# Substitutions in an antibody Fv against a sulfur carrier protein

The target was the molybdopterin synthase sulfur carrier subunit from Bacillaceae.

Target sequence: MIKVLFFAELEEIVGTREFTIDQTEMTALEVKEFLKKQFPTLPVDRAMMAVNEEYVEETDVVKANDIVAFIPPVSGG

Starting Fv, numbered sequentially along each chain: VH: QVQLVQSGAEVKKPGASVKVSCKASGYTFTDHSLHWVRQAPGQGLEWMGRIRVRTGTAKYAPRLQDRVTMTRDTSTSTVYMELSSLRSEDTAVYYCARLTIGRYTDRPAEDYWGQGTTVTVSS VL: DVVMTQSPLSLPVTLGQPASISCKSSQSLLNIFGYNMLNWFQQRPGQSPRRLIYKGSNRASGVPDRFSGSGSGTDFTLKISRVEAEDVGVYYCMQTLGRQATFGQGTRLEIK

Backbone model:
């Protein structure tokens, strides 16, 4: 299972800090597309995506027991 | 006993490629990313990129992106950095390193560095 | 691109005296979690680098308490309260805010 964490305004949109995807392997792009379908108002494309605290590219692979985080884009305030 | 042991010194001509290896031991290889940092003679440190060992995907410094490739072999616990189209300014010591970067946790830094690999590019 | 600027680039110090090194970034290194993503590294002659400070002010394991980091946002300082002979080397700041990392130019600390 892949665990997903949402921070700040993303957590408010989803209604929870934590969500679990019942898959053993996905690309980062596939995770984004899954979450768009699950949460149509979630601005995943504007968020930074991290896996185990490291920022990833869309072609990166996420595996079971990884922790995925969606972090609002960097802002000064 | 985390160790990062790098391949030996290389002498190359301009236009060639070099592939430096970094063998990891003493920890679960696929649980951590590895970084590459180089240092030209008498110069400062330059971050080259980072490879996520579990997946083999990497992020490179933009200045080097067209010439650098990082790969890994999980069966030998080894990461490789290949730099192509070598120029004299690529003469440097090349380091691999395991660097903790805690972005949203208060995790202590745990760092390990290889011994460095000297690459000399001369005509 | 985040540019890291160190000063001074050369720092001769008398043994037992304090030393101070400045690092300025072209943009704030404070992330949304309140962490300053700024690190200090030491490189002794002929050795690999070693991290001294992470997140602006936290000492890495095994780093003597004479090393301290301070600052926030764009301005950071590394201090050595009493310089010892083993402190000779080059000191680098490094930002890890985004997808890339960037080192400062380095500050060479020498005993005069």
């Amino acid at each position: 299972m892949i665990k997903v964490l949402f921070f700040a305004e993303l957590e408010e949109i989803v209604g929870t800090r934590e969500f679990t995807i019942d898959q053993t392997e996905m690309t980062a792009l596939e995770v984004k597309e899954f979450l768009k379908k699950q949460f149509p108002t979630l601005p995943v494309d504007r968020a930074m995506m991290a896996v185990n605290e490291e920022y990833v590219e869309e072609t990166d692979v996420v595996k079971a027991n990884d922790i995925v985080a969606f972090i609002p884009p960097v802002s000064g305030g | 006993q985390v160790q990062l042991v790098q391949s030996g010194a290389e002498v190359k001509k301009p236009g060639a490629s070099v592939k430096v290896s970094c063998k990891a031991s003493g920890y679960t290889f696929t649980d951590h990313s590895l970084h590459w940092v180089r240092q030209a003679p008498g110069q400062g440190l330059e971050w080259m990129g980072r490879i996520r060992v579990r997946t083999g995907t990497a992020k490179y410094a933009p200045r080097l992106q067209d010439r650098v490739t990082m790969t890994r072999d999980t069966s030998t616990s080894t990461v490789y950095m290949e730099l192509s189209s070598l120029r004299s300014e690529d003469t440097a010591v090349y380091y691999c390193a395991r660097l903790t970067i805690g972005r949203y946790t208060d995790r202590p830094a745990e760092d390990y560095w290889g011994q460095g690999t000297t690459v000399t590019v001369s005509s | 691109d985040v540019v890291m600027t160190q000063s001074p680039l050369s720092l001769p110090v008398t043994l037992g005296q304090p030393a101070s090194i400045s690092c300025k970034s072209s943009q704030s290194l404070l992330n949304i979690f309140g962490y300053n993503m700024l690190n200090w590294f030491q490189q002794r002659p002929g050795q690999s680098p070693r991290r001294l400070i992470y997140k602006g002010s936290n000492r890495a394991s095994g780093v003597p308490d004479r090393f301290s980091g301070s600052g926030s946002g764009t301005d950071f300082t590394l201090k050595i309260s009493r310089v010892e002979a083993e402190d000779v080397g080059v000191y680098y700041c490094m930002q890890t805010l985004g997808r890339q990392a960037t080192f400062g130019q380095g500050t060479r600390l020498e005993i005069k």

All structures and effects on binding were computed, and none was tested experimentally.

## Round 1: VH Arg103→Leu

VH Arg103, in CDR-H3, lay against target Tyr55 and hydrogen-bonded to target Glu53. Leucine came out ahead in the prediction and was kept.

It retained the main-chain bond to Glu53 and packed along target Glu53, Glu54 and Tyr55, although it and VH Tyr104 each gave up a bond to the Glu53 backbone. Broader packing by a compact side chain probably outweighed those losses.

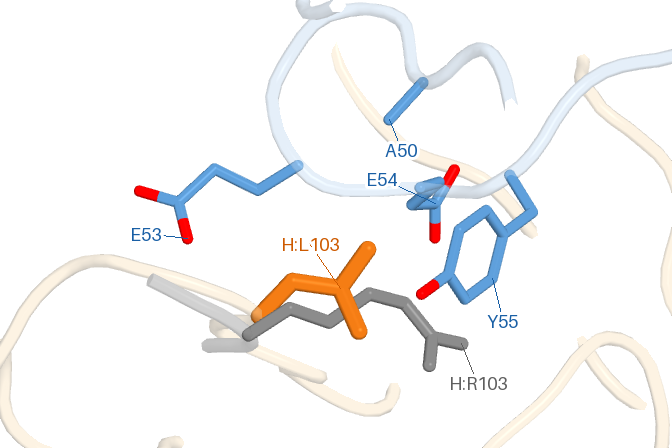
VH Arg103→Leu, with the old side chain gray, the new one orange, and target Glu53, Glu54 and Tyr55 blue. These views use one predicted model apiece and draw its polar contacts as dashes; the discussion ignores those that don't recur across predictions.

## Round 2: VH Leu103→Tyr

Tyrosine replaced the new leucine beside target Glu53, Glu54 and Tyr55. The variant scored far below the best design so far. It could not be placed reliably on the target, so crowding by the ring was only a possible cause.

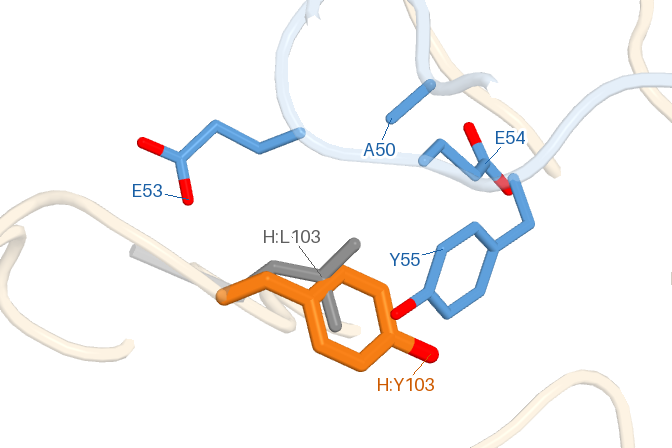
VH Leu103→Tyr beside target Glu53, Glu54 and Tyr55.

## Round 3: VL Phe33→Tyr

VL Phe33, in CDR-L1, rested on target Phe7 and Ile71, both hydrophobic strand residues. Tyrosine left predicted binding essentially unchanged and was not adopted.

It preserved that packing and hydrogen-bonded to the target Phe70 backbone. Losses elsewhere, including VL Ile32 packing against target Ile71 and Val74, may have cancelled the gain.

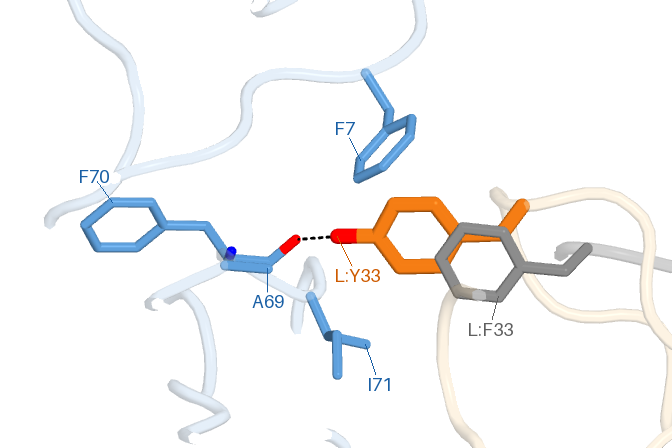
VL Phe33→Tyr with target Phe7, Phe70 and Ile71.

## Round 4: VH Arg50→Phe

In CDR-H2, VH Arg50 hydrogen-bonded to the backbone of target Tyr55. Phenylalanine scored about level, and arginine stayed. The ring only grazed target Glu54 and Tyr55, suggesting that the lost bond mattered little in this design.

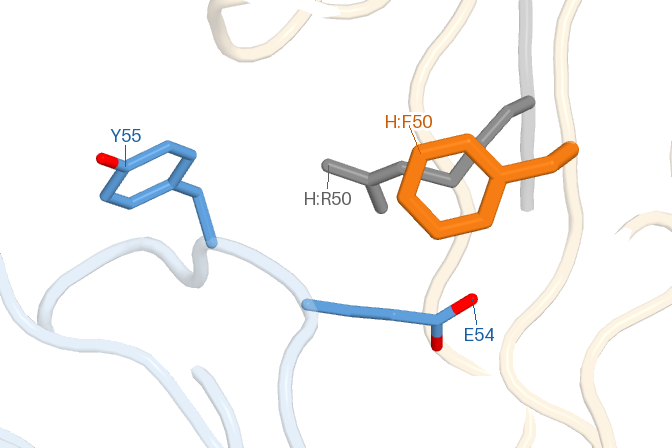
VH Arg50→Phe near target Glu54 and Tyr55.

## Round 5: VH Thr57→Tyr

VH Thr57, also in CDR-H2, touched and hydrogen-bonded to Asp60 in a target loop. The modelled interface improved with tyrosine, which was carried forward.

Tyrosine packed against Asp60 without the hydrogen bond, while the VH Arg54 backbone gained a bond to target Lys63. The larger side chain may have seated the CDR more favorably.

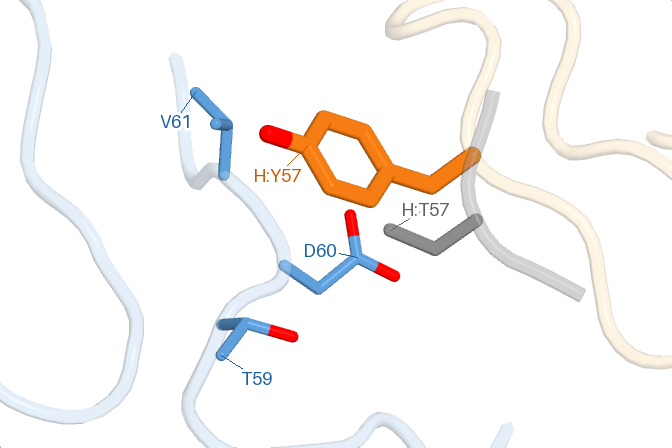
VH Thr57→Tyr alongside target Thr59, Asp60 and Val61.

## Round 6: VL Arg99→Met

VL Arg99, in CDR-L3, leaned on target Tyr55 and formed a salt bridge with target Glu57. Methionine was predicted to boost binding and was retained.

It lay along target Tyr55, Val56 and Glu57. This flexible, nonpolar cover was apparently worth more than the salt bridge, perhaps because pairing charges carries a cost in shedding water.

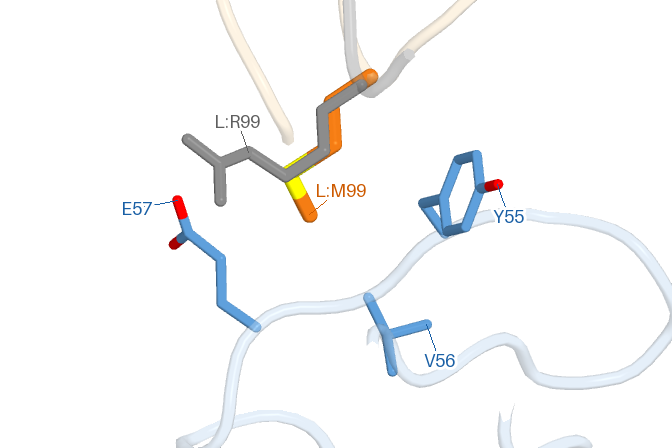
VL Arg99→Met with target Tyr55, Val56 and Glu57.

## Round 7: VH Thr55→Leu

VH Thr55, in CDR-H2, hydrogen-bonded to target Asp60 and touched target Val61. Leucine made a much poorer predicted binder and was dropped.

It still reached Val61 but had no hydroxyl for Asp60. Neighboring VH Arg54 also lost hydrogen bonds to target Lys63 and Ala64 and brought its positive charge near that lysine, so the disturbance seemed to spread along the loop.

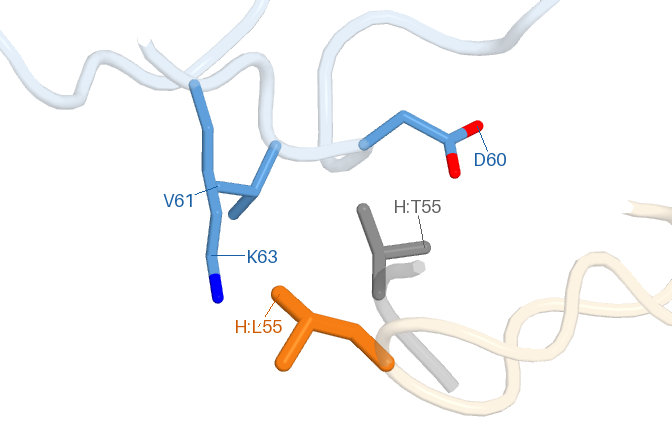
VH Thr55→Leu near target Asp60, Val61 and Lys63.

## Round 8: VH Tyr104→Val

VH Tyr104, in CDR-H3, covered Leu5, Phe7 and Ala69 on the target's strands and also contacted target Glu53. With valine, the modelled interface deteriorated sharply, so tyrosine stayed.

Only the Phe7 contact and the main-chain bond to Glu53 survived. Valine was probably too short to span this hydrophobic patch.

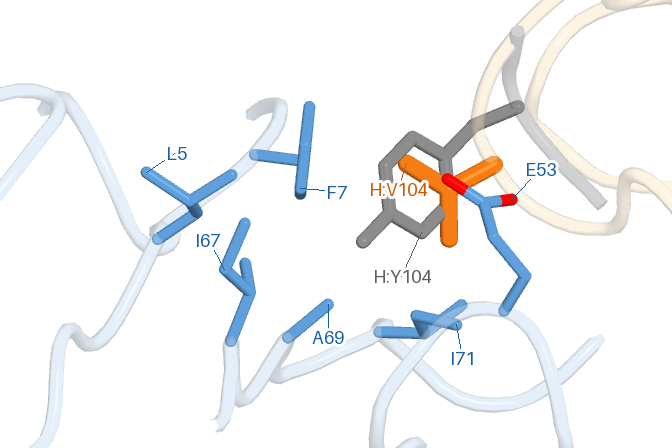
VH Tyr104→Val among target Leu5, Phe7, Glu53 and Ala69.

## Round 9: VL Ile32→Ala

VL Ile32, in CDR-L1, sat against target Ile71 and Val74. Alanine came out behind in the prediction and was discarded. Its methyl group merely brushed those residues and target Pro72, pointing to a loss of useful hydrophobic packing.

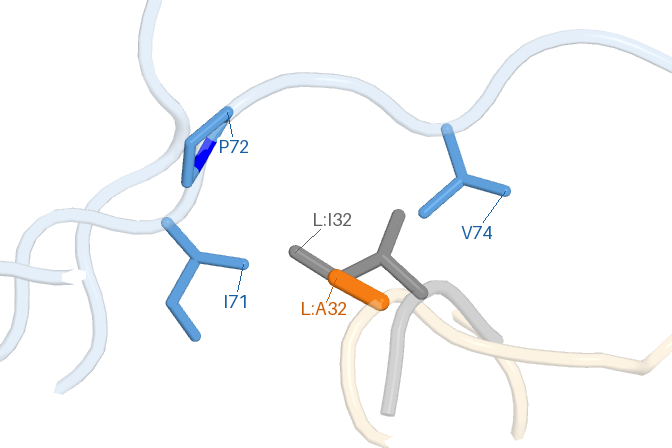
VL Ile32→Ala beside target Ile71, Pro72 and Val74.

## Round 10: VH Tyr104→His

Histidine replaced the tyrosine that contacted target Leu5, Phe7, Glu53 and Ala69. It scored below the best design so far and was not kept.

The smaller ring added a hydrogen bond to Glu53 and held most of the packing, but missed Leu5. Taken with valine's larger setback, this suggested that aromatic coverage mattered more than an extra polar contact.

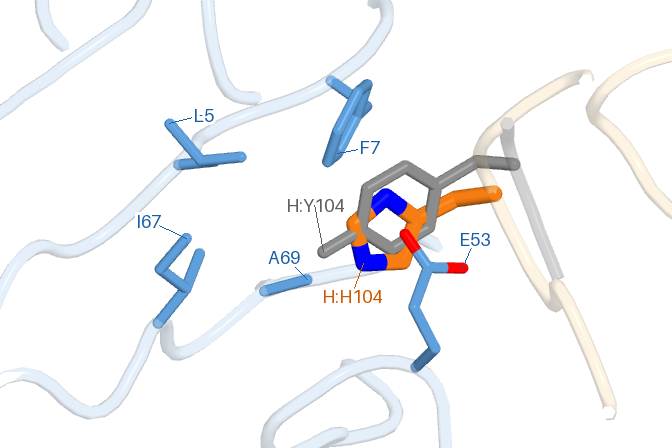
VH Tyr104→His with target Leu5, Phe7, Glu53 and Ala69.

## Round 11: VH Leu103→Glu

VH Leu103 now packed against target Glu53 and Tyr55, with its backbone bonded to Glu53. Glutamate fell far behind in the prediction, and leucine remained.

No dependable binding arrangement emerged to show why. Repulsion from target Glu53 and Glu54 was a plausible explanation.

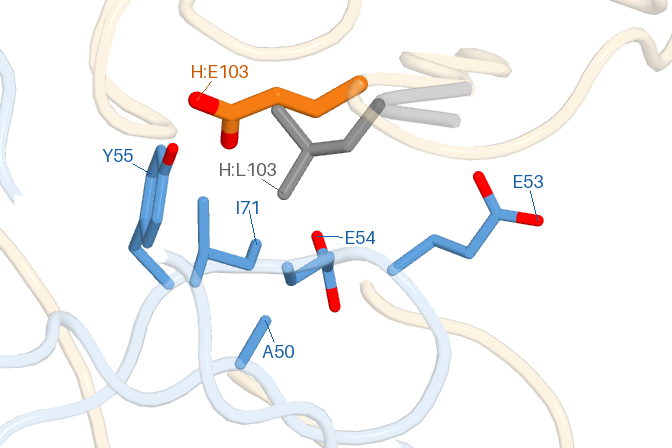
VH Leu103→Glu, overlaid on the earlier design's pose, near target Glu53, Glu54 and Tyr55.

## Round 12: VH Arg50→Tyr

By this stage VH Arg50 formed a salt bridge with target Glu54. Tyrosine was predicted to diminish binding greatly and was rejected.

It bonded to the target Tyr55 backbone instead, while VH Arg52 shifted contacts and VH Arg54 lost its bonds to target Lys63 and Ala64. Phenylalanine had been tolerated earlier, so a ring alone seemed an insufficient explanation. The hydroxyl may have displaced CDR-H2, or the charge may have mattered more in this later design.

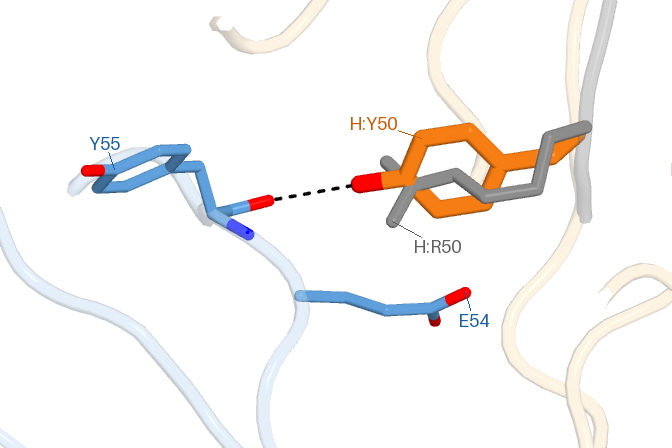
VH Arg50→Tyr beside target Glu54 and Tyr55.

## Round 13: VH Ile101→Val

VH Ile101, in CDR-H3, made only glancing contact with target Glu53. Valine gave a better predicted binder, which became the best design so far.

Its own contact was equally marginal, but VH Arg107 gained a salt bridge to Glu53 and VL Ile32 reached target Pro72. The benefit was probably indirect, with the smaller residue letting the loop settle differently.

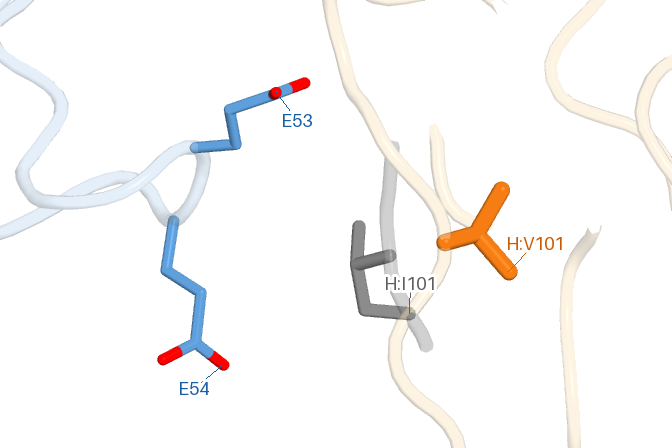
VH Ile101→Val near target Glu53 and Glu54.

## Round 14: VH Arg52→Gln

VH Arg52, in CDR-H2, formed salt bridges with target Glu54 and Asp60 and lay against target Val51 and Val56. Glutamine scored far below arginine and was set aside.

It hydrogen-bonded to Glu54 and the Val51 backbone, but both salt bridges disappeared, as did VH Arg54 contacts with target Lys63 and Ala64. A shorter, neutral side chain apparently could not replace a positive charge between two carboxylates.

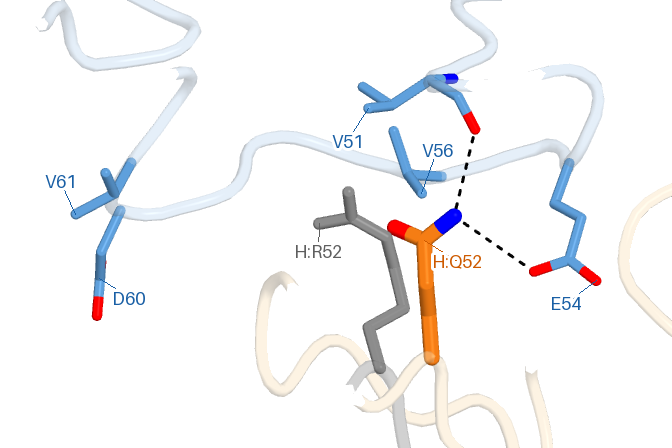
VH Arg52→Gln among target Val51, Glu54, Val56 and Asp60.

## Round 15: VL Phe33→Tyr

This substitution recurred in the updated design, where VL Phe33 still touched target Phe7 and Ile71. This time tyrosine came out behind in the prediction, and phenylalanine stayed.

The bond to the target Phe70 backbone reappeared, but VH Arg52 lost contact with target Val51, and VH Tyr104 with target Leu5. Accommodating the hydroxyl seemed to cost more in these surroundings.

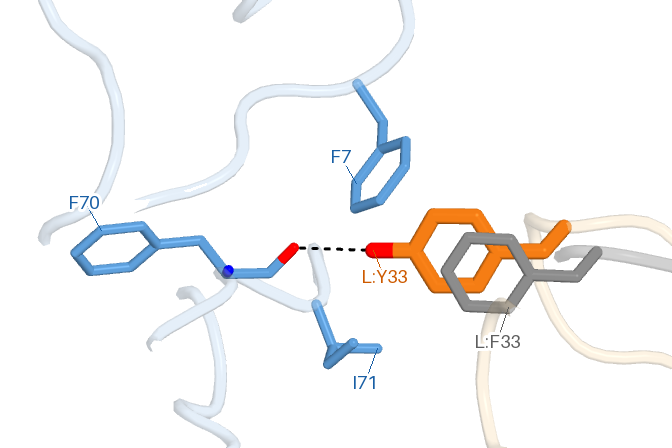
VL Phe33→Tyr beside target Phe7, Phe70 and Ile71.

## Round 16: VH Thr55→Leu

Leucine again replaced the threonine that bonded to target Asp60 and touched target Val61, now with VH Val101 present. The modelled interface deteriorated severely, so threonine was retained.

Leucine packed against both target residues, yet the hydrogen bond vanished, along with those from VH Arg54 to target Lys63 and Ala64. Added packing appeared to be a poor exchange for this polar network.

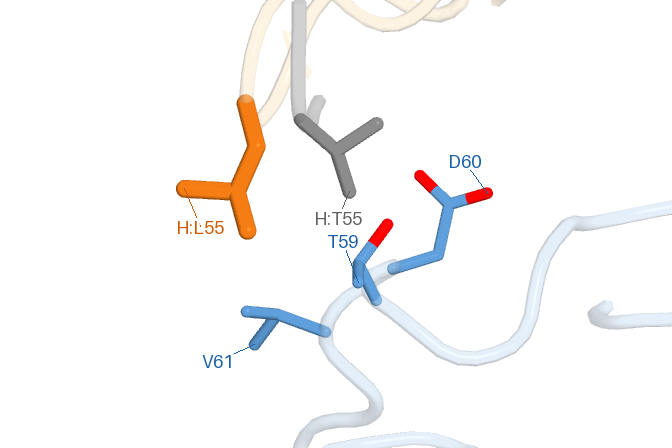
VH Thr55→Leu, with the old binder overlaid on the new pose, near target Thr59, Asp60 and Val61.

## Round 17: VL Phe33→Gln

Glutamine replaced the ring spanning target Phe7 and Ile71. The variant was a far poorer predicted binder and was not kept.

Glutamine touched only Phe7, and VH Arg107 lost its salt bridge to target Glu53. A polar amide was probably ill suited to this hydrophobic surface.

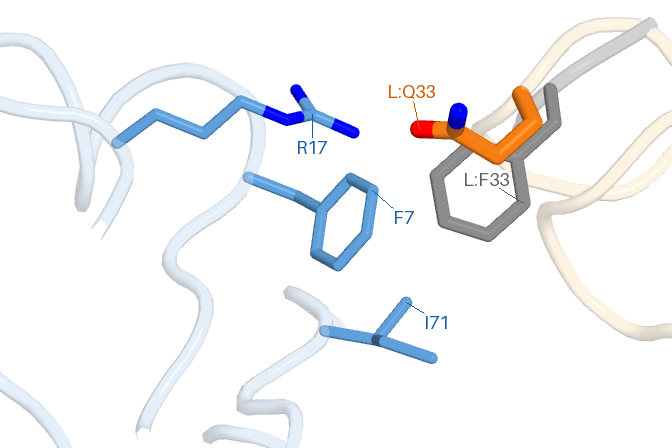
VL Phe33→Gln with target Phe7, Arg17 and Ile71.

## VH Thr57→Tyr + VH Ile101→Val + VH Arg103→Leu + VL Arg99→Met

The best design overall carried these four substitutions. It scored far above the start, and its interface was predicted with confidence.

Final sequence: VH: QVQLVQSGAEVKKPGASVKVSCKASGYTFTDHSLHWVRQAPGQGLEWMGRIRVRTGYAKYAPRLQDRVTMTRDTSTSTVYMELSSLRSEDTAVYYCARLTVGLYTDRPAEDYWGQGTTVTVSS VL: DVVMTQSPLSLPVTLGQPASISCKSSQSLLNIFGYNMLNWFQQRPGQSPRRLIYKGSNRASGVPDRFSGSGSGTDFTLKISRVEAEDVGVYYCMQTLGMQATFGQGTRLEIK

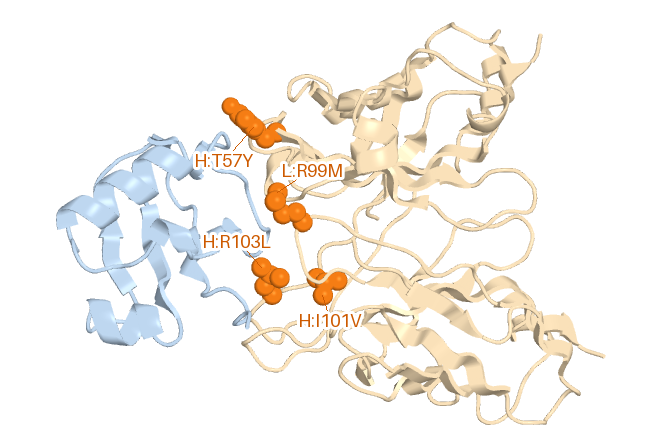
The whole final complex, with the target pale blue, the binder pale orange and the substituted side chains as orange spheres.

## What the predictions favored

The predictions favored positive charges and hydrogen-bond donors facing the target's acidic loops. VH Arg52 bridged target Glu54 and Asp60, supported by VH Arg50 and the small hydroxyl-bearing VH Thr55. VH Arg54 paired with target Asp66, and VH Arg107 with target Glu53.

Along those same loops, uncharged packing did well: VH Leu103 and VL Met99 outscored arginines beside target Tyr55, and VH Tyr57 ended up covering target Thr59 through Val61. Valine suited VH position 101, at the fringe of the interface.

The target's hydrophobic patch around Phe7 and Ile71 was best served by large rings at VH Tyr104 and VL Phe33, flanked by aliphatic VL Ile32. The models argued against making those three residues smaller or more polar, removing the VH Arg52 charge, or placing leucine at VH 55, tyrosine at VH 50, or tyrosine or glutamate at VH 103.